# Side-chain substitutions in a minibinder against a winged helix-turn-helix domain

The target was a winged helix-turn-helix domain-containing protein from Micromonosporaceae, possibly represented here by a single domain. Its site comprised helical surfaces, a strand and neighboring loops, faced by two helices of an 82-residue minibinder. All structures and binding effects described here were computed, not measured.

Target sequence: MTTSKTQKIIDDITAKIASGELKAGDRIPSAAEFRAQFGVSITVVRDAVNWLKATGVVKGVPGVGVFVAERAE

Starting binder sequence: SEEEEIQEIYSLARRVHREYFKLLGEARRKGVDTSSLARLFLEINRLIREAMNNPGARERNLRRLRRILRRIIREYRRLKRR

This is the structural model for those sequences.
Amino acid sequence: MTTSKTQKIIDDITAKIASGELKAGDRIPSAAEFRAQFGVSITVVRDAVNWLKATGVVKGVPGVGVFVAERAE
Amino acid sequence: SEEEEIQEIYSLARRVHREYFKLLGEARRKGVDTSSLARLFLEINRLIREAMNNPGARERNLRRLRRILRRIIREYRRLKRR
């Protein structure tokens, strides 16, 4: 289940991917950047990113960042 | 159960997104206009979200997602041949 604030972050990332502003393999904004942009808590950002990971839109690379999913082999 | 239904949605979502990104990549490689694919991506995510939040829409949206998946795979194969 997602809140309206969490949904705004998901929609922002989704729209940027759809428009090509974020391309396959690009790193998405950091949690700090999202918090600054949307005025939301770290929990809201975490929940949005977790949804994007769980649905295969983005992929986390430990110690490096979270990236738009790339074409599978 | 509710948990099983949610797991099915996540599983289908991951597959649809994987095949979508394959199609998008091929369309970009071939220089094909991707504006319709941009709209499709938004529709895919709307259907997933609605299925997760609304049990009454769940079966309908899963059927729609499966039809979209078949279209994506078909379109990918068509582009690959060109």

Each mutant was made from, and compared with, the best design so far.

## His17Asn

His17, in the binder's first helix, hydrogen-bonded to the backbone of target Thr55 and lay against target Thr55 and Val57. The asparagine mutant came out ahead in the prediction and was carried forward. Asn17 kept the hydrogen bond without the packing, suggesting that a compact polar group was sufficient here.

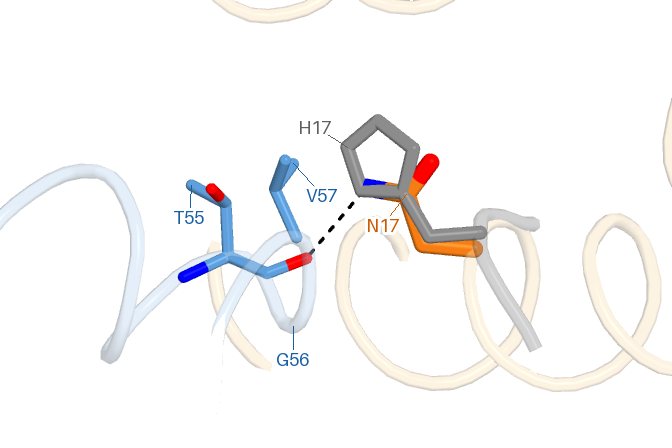
His17Asn beside target Thr55, Gly56 and Val57, with the old side chain gray, the new one orange and target residues blue. Only one of the repeated predictions is pictured each time, with dashes for its possible hydrogen bonds; a bond that most other predictions lack is treated as absent in the text.

## Ala38Ile

Ala38, in the binder's second helix, rested against target Ala18. With isoleucine there, computed binding went down sharply. The mutant could not be placed reliably on the target, perhaps because a branched side chain did not fit so close an approach.

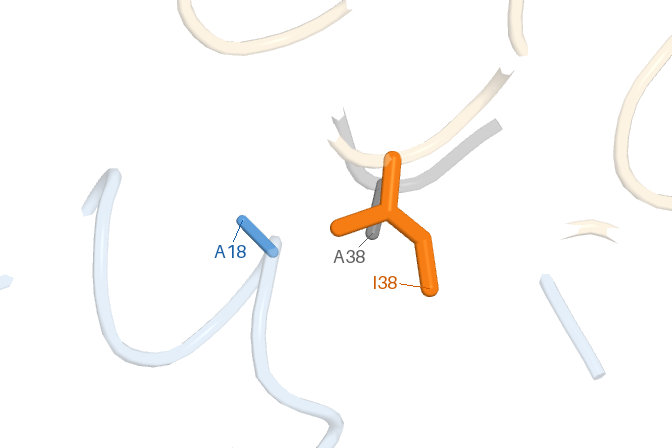
Ala38Ile near target Ala18.

## Phe21Trp

Phe21, in the binder's first helix, nestled against target Ile17, Val68 and Ala69. Tryptophan came out far behind in the prediction. It retained target Ile17 and Ala69 but lost Val68, and binder Glu26 lost its salt bridge to target Arg71. The larger ring probably fitted this nonpolar patch poorly.

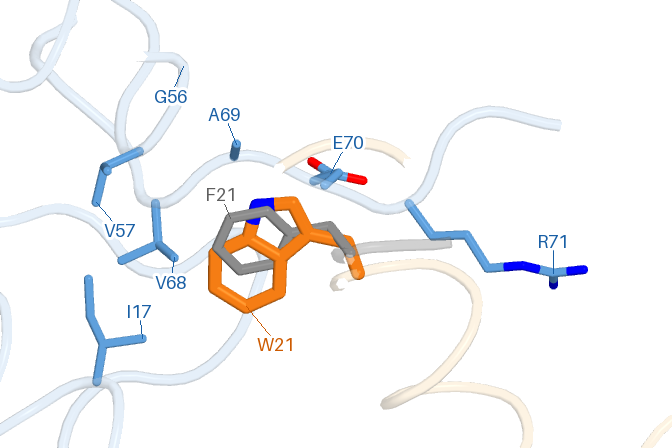
Phe21Trp with target Ile17, Val57, Val68 and Ala69.

## Phe21His and Asn45His

Histidines replaced both Phe21, on that same patch, and Asn45, which touched target Thr14 from the binder's second helix. Computed binding fell steeply, and no dependable arrangement of the complex emerged. A polar ring may have suited the patch badly, but neither substitution was tested alone.

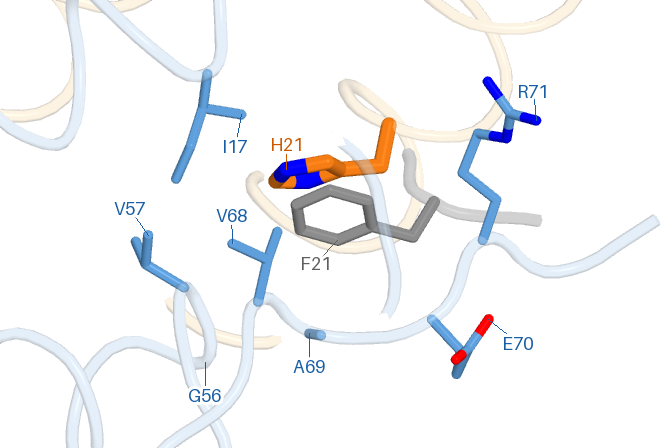
Phe21His with target Ile17, Val57, Val68 and Ala69.

## Asn45Ser

Binder Asn45, against target Thr14, was next shortened to serine. The prediction was essentially level, and asparagine stayed. Ser45 only grazed the threonine, implying that the original contact contributed little.

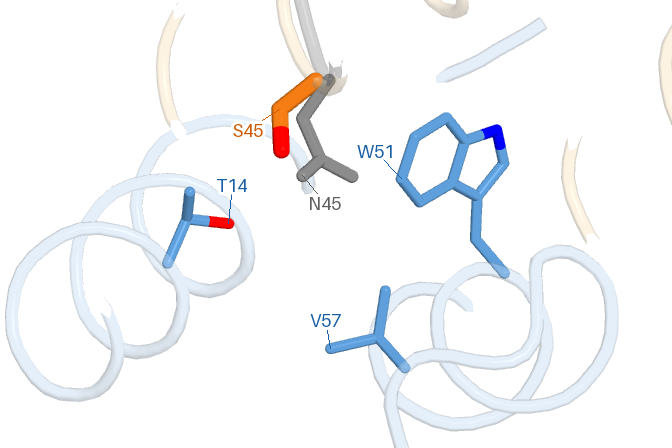
Asn45Ser near target Thr14, Trp51 and Val57.

## Asn53Thr

Asn53, in the binder's second helix, brushed target Met1 and Thr2. Threonine left computed binding about the same and was not kept. It made no lasting contact with the target, consistent with a peripheral position.

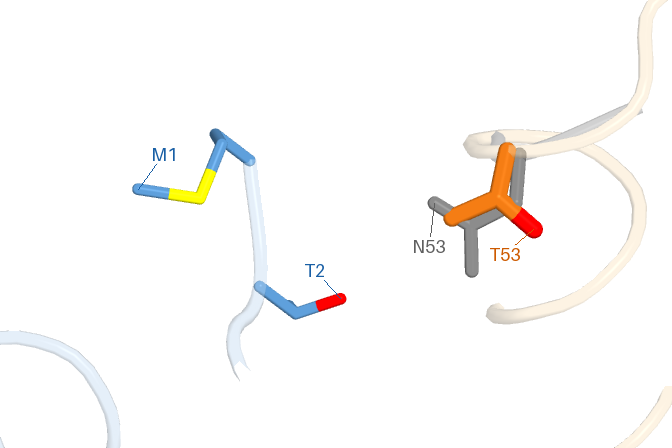
Asn53Thr near target Met1 and Thr2.

## Leu42Phe

Leu42, in the binder's second helix, leaned on target Ala18. The phenylalanine mutant finished well behind in the prediction. Its ring reached target Thr14, Ala15 and Ala18, while binder Tyr76 lost a hydrogen bond to target Arg71. The added bulk may have shifted the binder unfavorably despite the broader local contact.

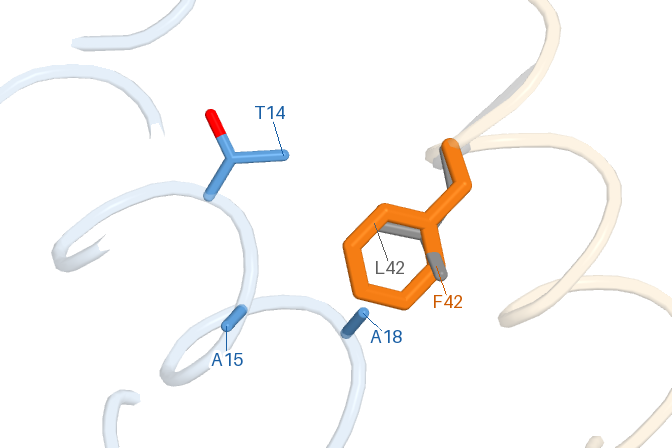
Leu42Phe with target Thr14, Ala15 and Ala18.

## Arg18Gln

Arg18, in the binder's first helix, lay against Ala72 at the target's end. Computed binding hardly moved with glutamine, so arginine remained. Gln18 did not consistently reach the target, suggesting that this edge contact was dispensable.

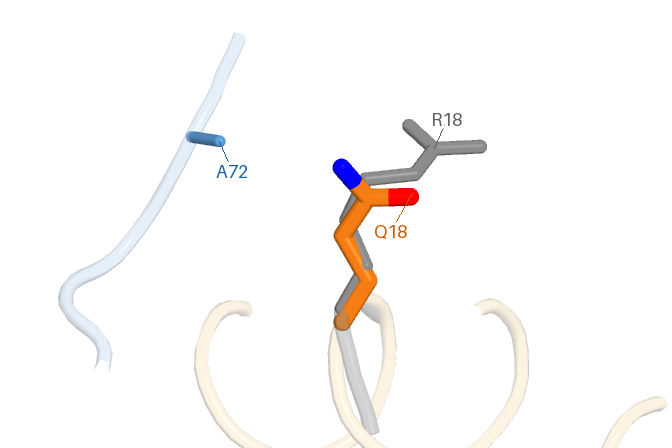
Arg18Gln near target Ala72.

## Phe21Met

Methionine replaced the binder's Phe21 ring, which touched target Ile17, Val68 and Ala69. Computed binding went down. Met21 kept target Ile17 but exchanged Val68 and Ala69 for Val57. Other contacts rearranged: binder Leu24 and Arg28 reached target Ile17, while the salt bridge to target Arg71 disappeared. A flexible chain apparently could not reproduce the ring's fit.

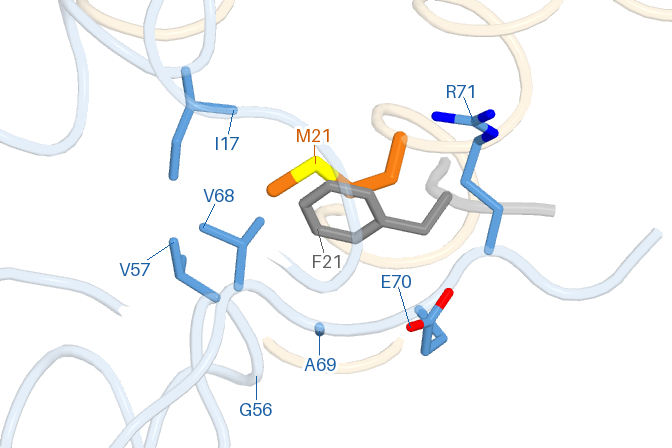
Phe21Met with target Ile17, Val57, Val68 and Ala69.

## Arg14Lys

Arg14, in the binder's first helix, hydrogen-bonded to the backbone of target Ala54 and lay along target Ala54 and Thr55. Lysine was roughly even in the prediction and was not adopted. It touched only target Ala54, without the hydrogen bond, while binder Asn17 gained contact with target Gly56. Another long, positive side chain evidently sufficed.

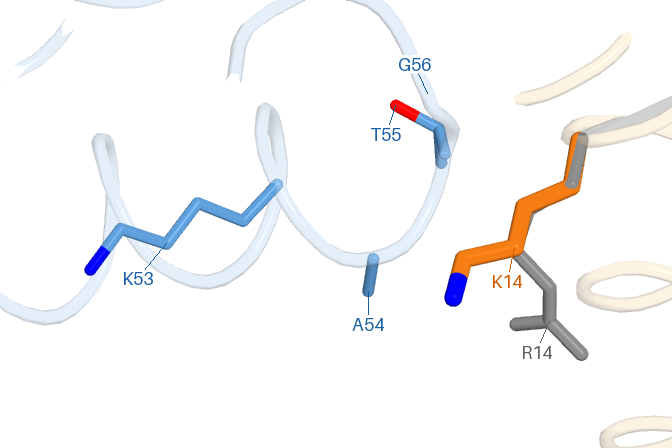
Arg14Lys beside target Lys53, Ala54, Thr55 and Gly56.

## Glu26Gln

Glu26, in the binder's first helix, formed a salt bridge with target Arg71. Neutral glutamine made no appreciable difference to computed binding, and glutamate was retained. Gln26 had no persistent target partner. The bridge was probably worth little, as is common for exposed charge pairs, so its loss alone was unlikely to explain the earlier declines.

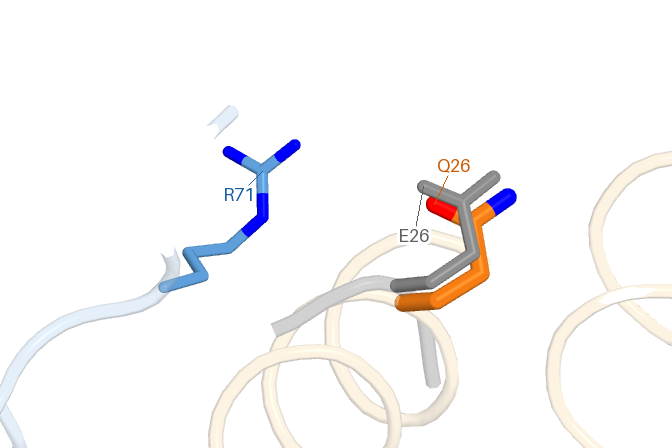
Glu26Gln near target Arg71.

## Ala13Gly

Ala13, in the binder's first helix, set its methyl group against target Thr55. Glycine came out behind in the prediction. It scarcely reached the threonine; the loss of a snug contact, or glycine's weaker preference for helices, could have been responsible.

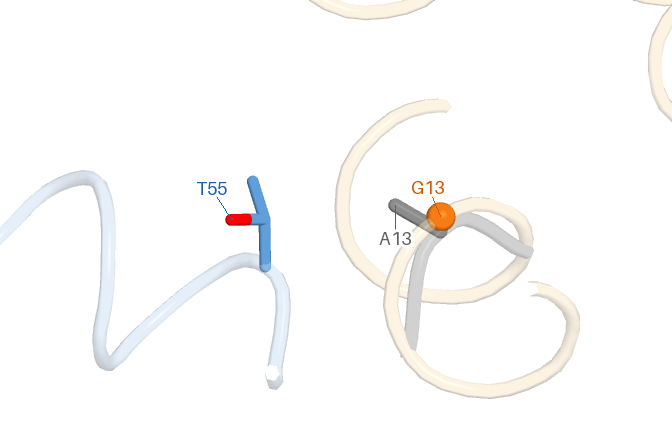
Ala13Gly near target Thr55.

## Ala13Arg

The same binder alanine, against target Thr55, was then replaced by arginine. Computed binding dropped a long way, and the mutant's position on the target was uncertain. Together with the glycine result, this suggested room for a methyl group but not a long, charged chain.

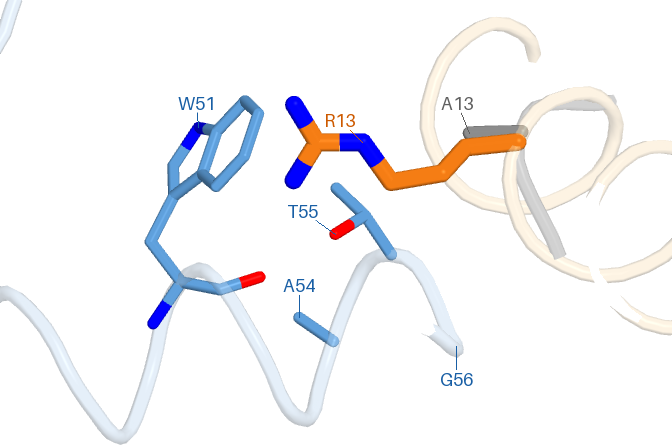
Ala13Arg laid onto the earlier design's pose, with target Trp51, Ala54, Thr55 and Gly56.

## Arg14Leu and Asn53Tyr

Leucine replaced binder Arg14, which engaged target Ala54 and Thr55, and tyrosine replaced binder Asn53, which skimmed target Met1 and Thr2. The prediction put this mutant far behind. Leu14 touched only target Thr55, while Tyr53 contacted and hydrogen-bonded to target Thr2. Binder Glu26 and Tyr76 both lost their links to target Arg71. Either substitution could have been responsible, though lysine had shown that Arg14's hydrogen bond was expendable.

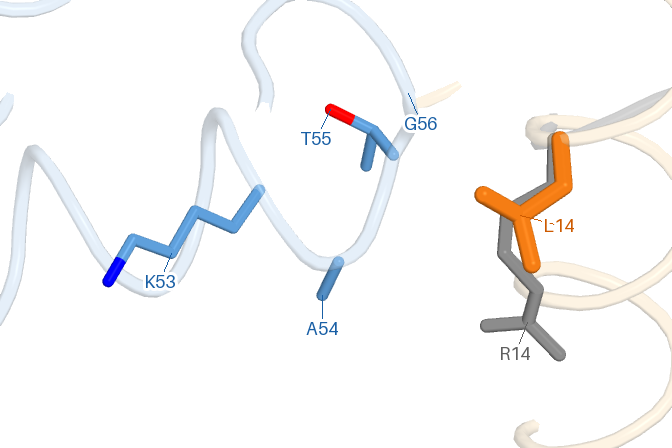
Arg14Leu beside target Lys53, Ala54, Thr55 and Gly56.

## Tyr10Leu

Tyr10, in the binder's first helix, covered target Ala54 and Thr55. With leucine, computed binding went up, making this the best design so far. Leu10 touched only target Ala54. Binder Arg49 gained target Gln7, while it and Ile48 lost target Trp51. These contacts did not readily explain the gain.

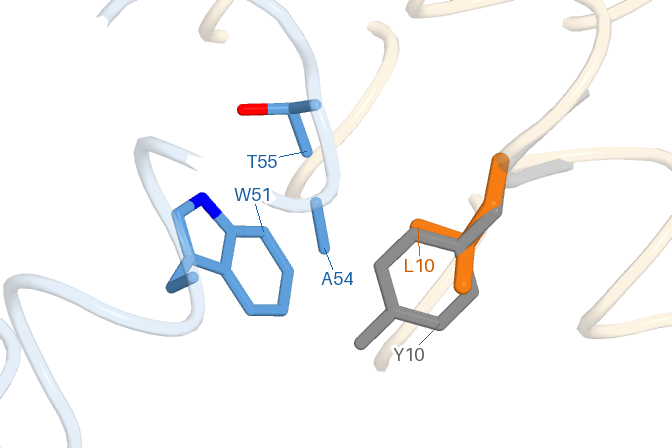
Tyr10Leu with target Trp51, Ala54 and Thr55.

## Ala38Gly and Met52Phe

In the binder's second helix, glycine replaced Ala38, which met target Ala18, and phenylalanine replaced Met52, which met target Met1 and Trp51. The pair came out ahead in the prediction, and both were kept. Gly38 made only glancing contact with target Ala18, while Phe52 lay against target Trp51, which binder Ile48 also regained. Binder Leu10 lost contact with target Ala54. Aromatic packing or a closer helix approach may have helped, but the effects were not separated.

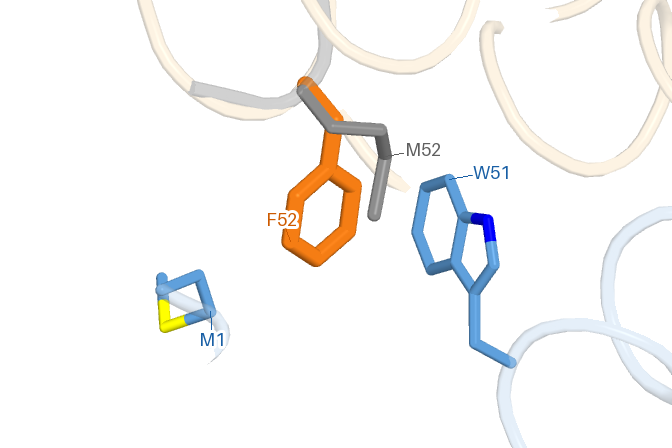
Met52Phe with target Met1 and Trp51.

## Phe21Ala

Alanine removed the binder's Phe21 ring from target Ile17, Val68 and Ala69. Computed binding went down, and phenylalanine stayed. Ala21 merely brushed target Ala69, Glu70 and Arg71, presumably leaving the nonpolar patch unfilled.

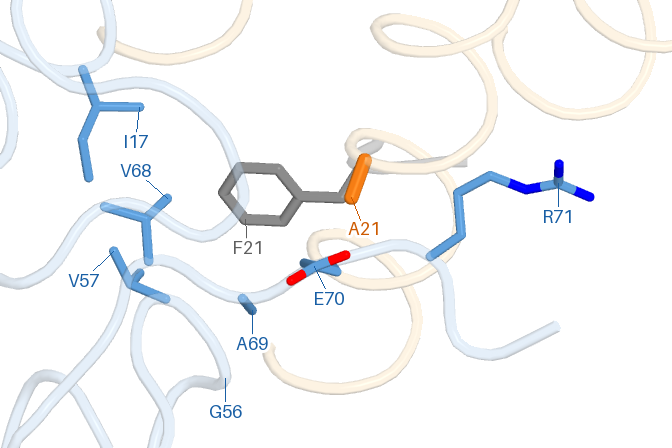
Phe21Ala with target Ile17, Val68, Ala69, Glu70 and Arg71.

## The final design

The best design overall carried Tyr10Leu, His17Asn, Ala38Gly and Met52Phe. It came out far ahead of the starting binder in the prediction, with a confidently modelled interface.

Final binder sequence: SEEEEIQEILSLARRVNREYFKLLGEARRKGVDTSSLGRLFLEINRLIREAFNNPGARERNLRRLRRILRRIIREYRRLKRR

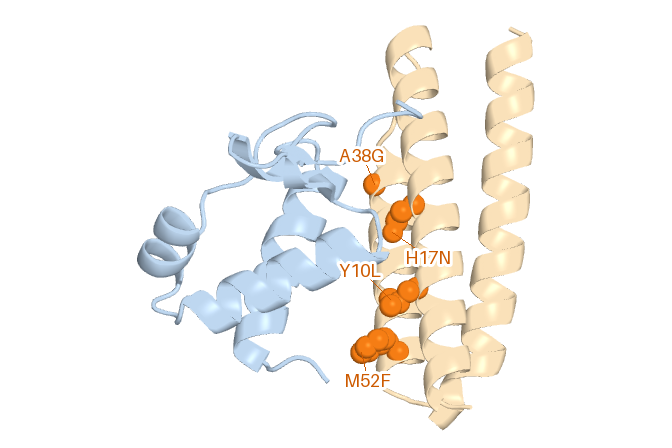
The final complex, with the target pale blue, the binder pale orange and side chains that differ from the start as orange spheres.

## What the target favored in a binder

The predictions favored closely fitted nonpolar side chains. Binder Phe21, against target Ile17, Val68 and Ala69, outperformed larger, smaller and more flexible replacements. Binder Phe41 covered target Thr14, Ile17, Ala18 and Val57, and Arg49 paired with target Asp11, although neither binder position was varied. Binder Ile48 and Phe52 met target Trp51, with Phe52 favored only in combination with Gly38.

Around target Ala54 and Thr55, the predictions favored a binder with alanine at 13, asparagine at 17 to bond with the backbone, arginine or lysine at 14, and leucine over tyrosine at 10. Facing target Ala18, they favored a very small residue at 38 and leucine at 42.

Added bulk at binder positions 13, 21, 38 and 42 was the clearest thing to avoid, even where it broadened contact. Modest polar substitutions at 18, 26, 45 and 53 left computed binding largely unchanged.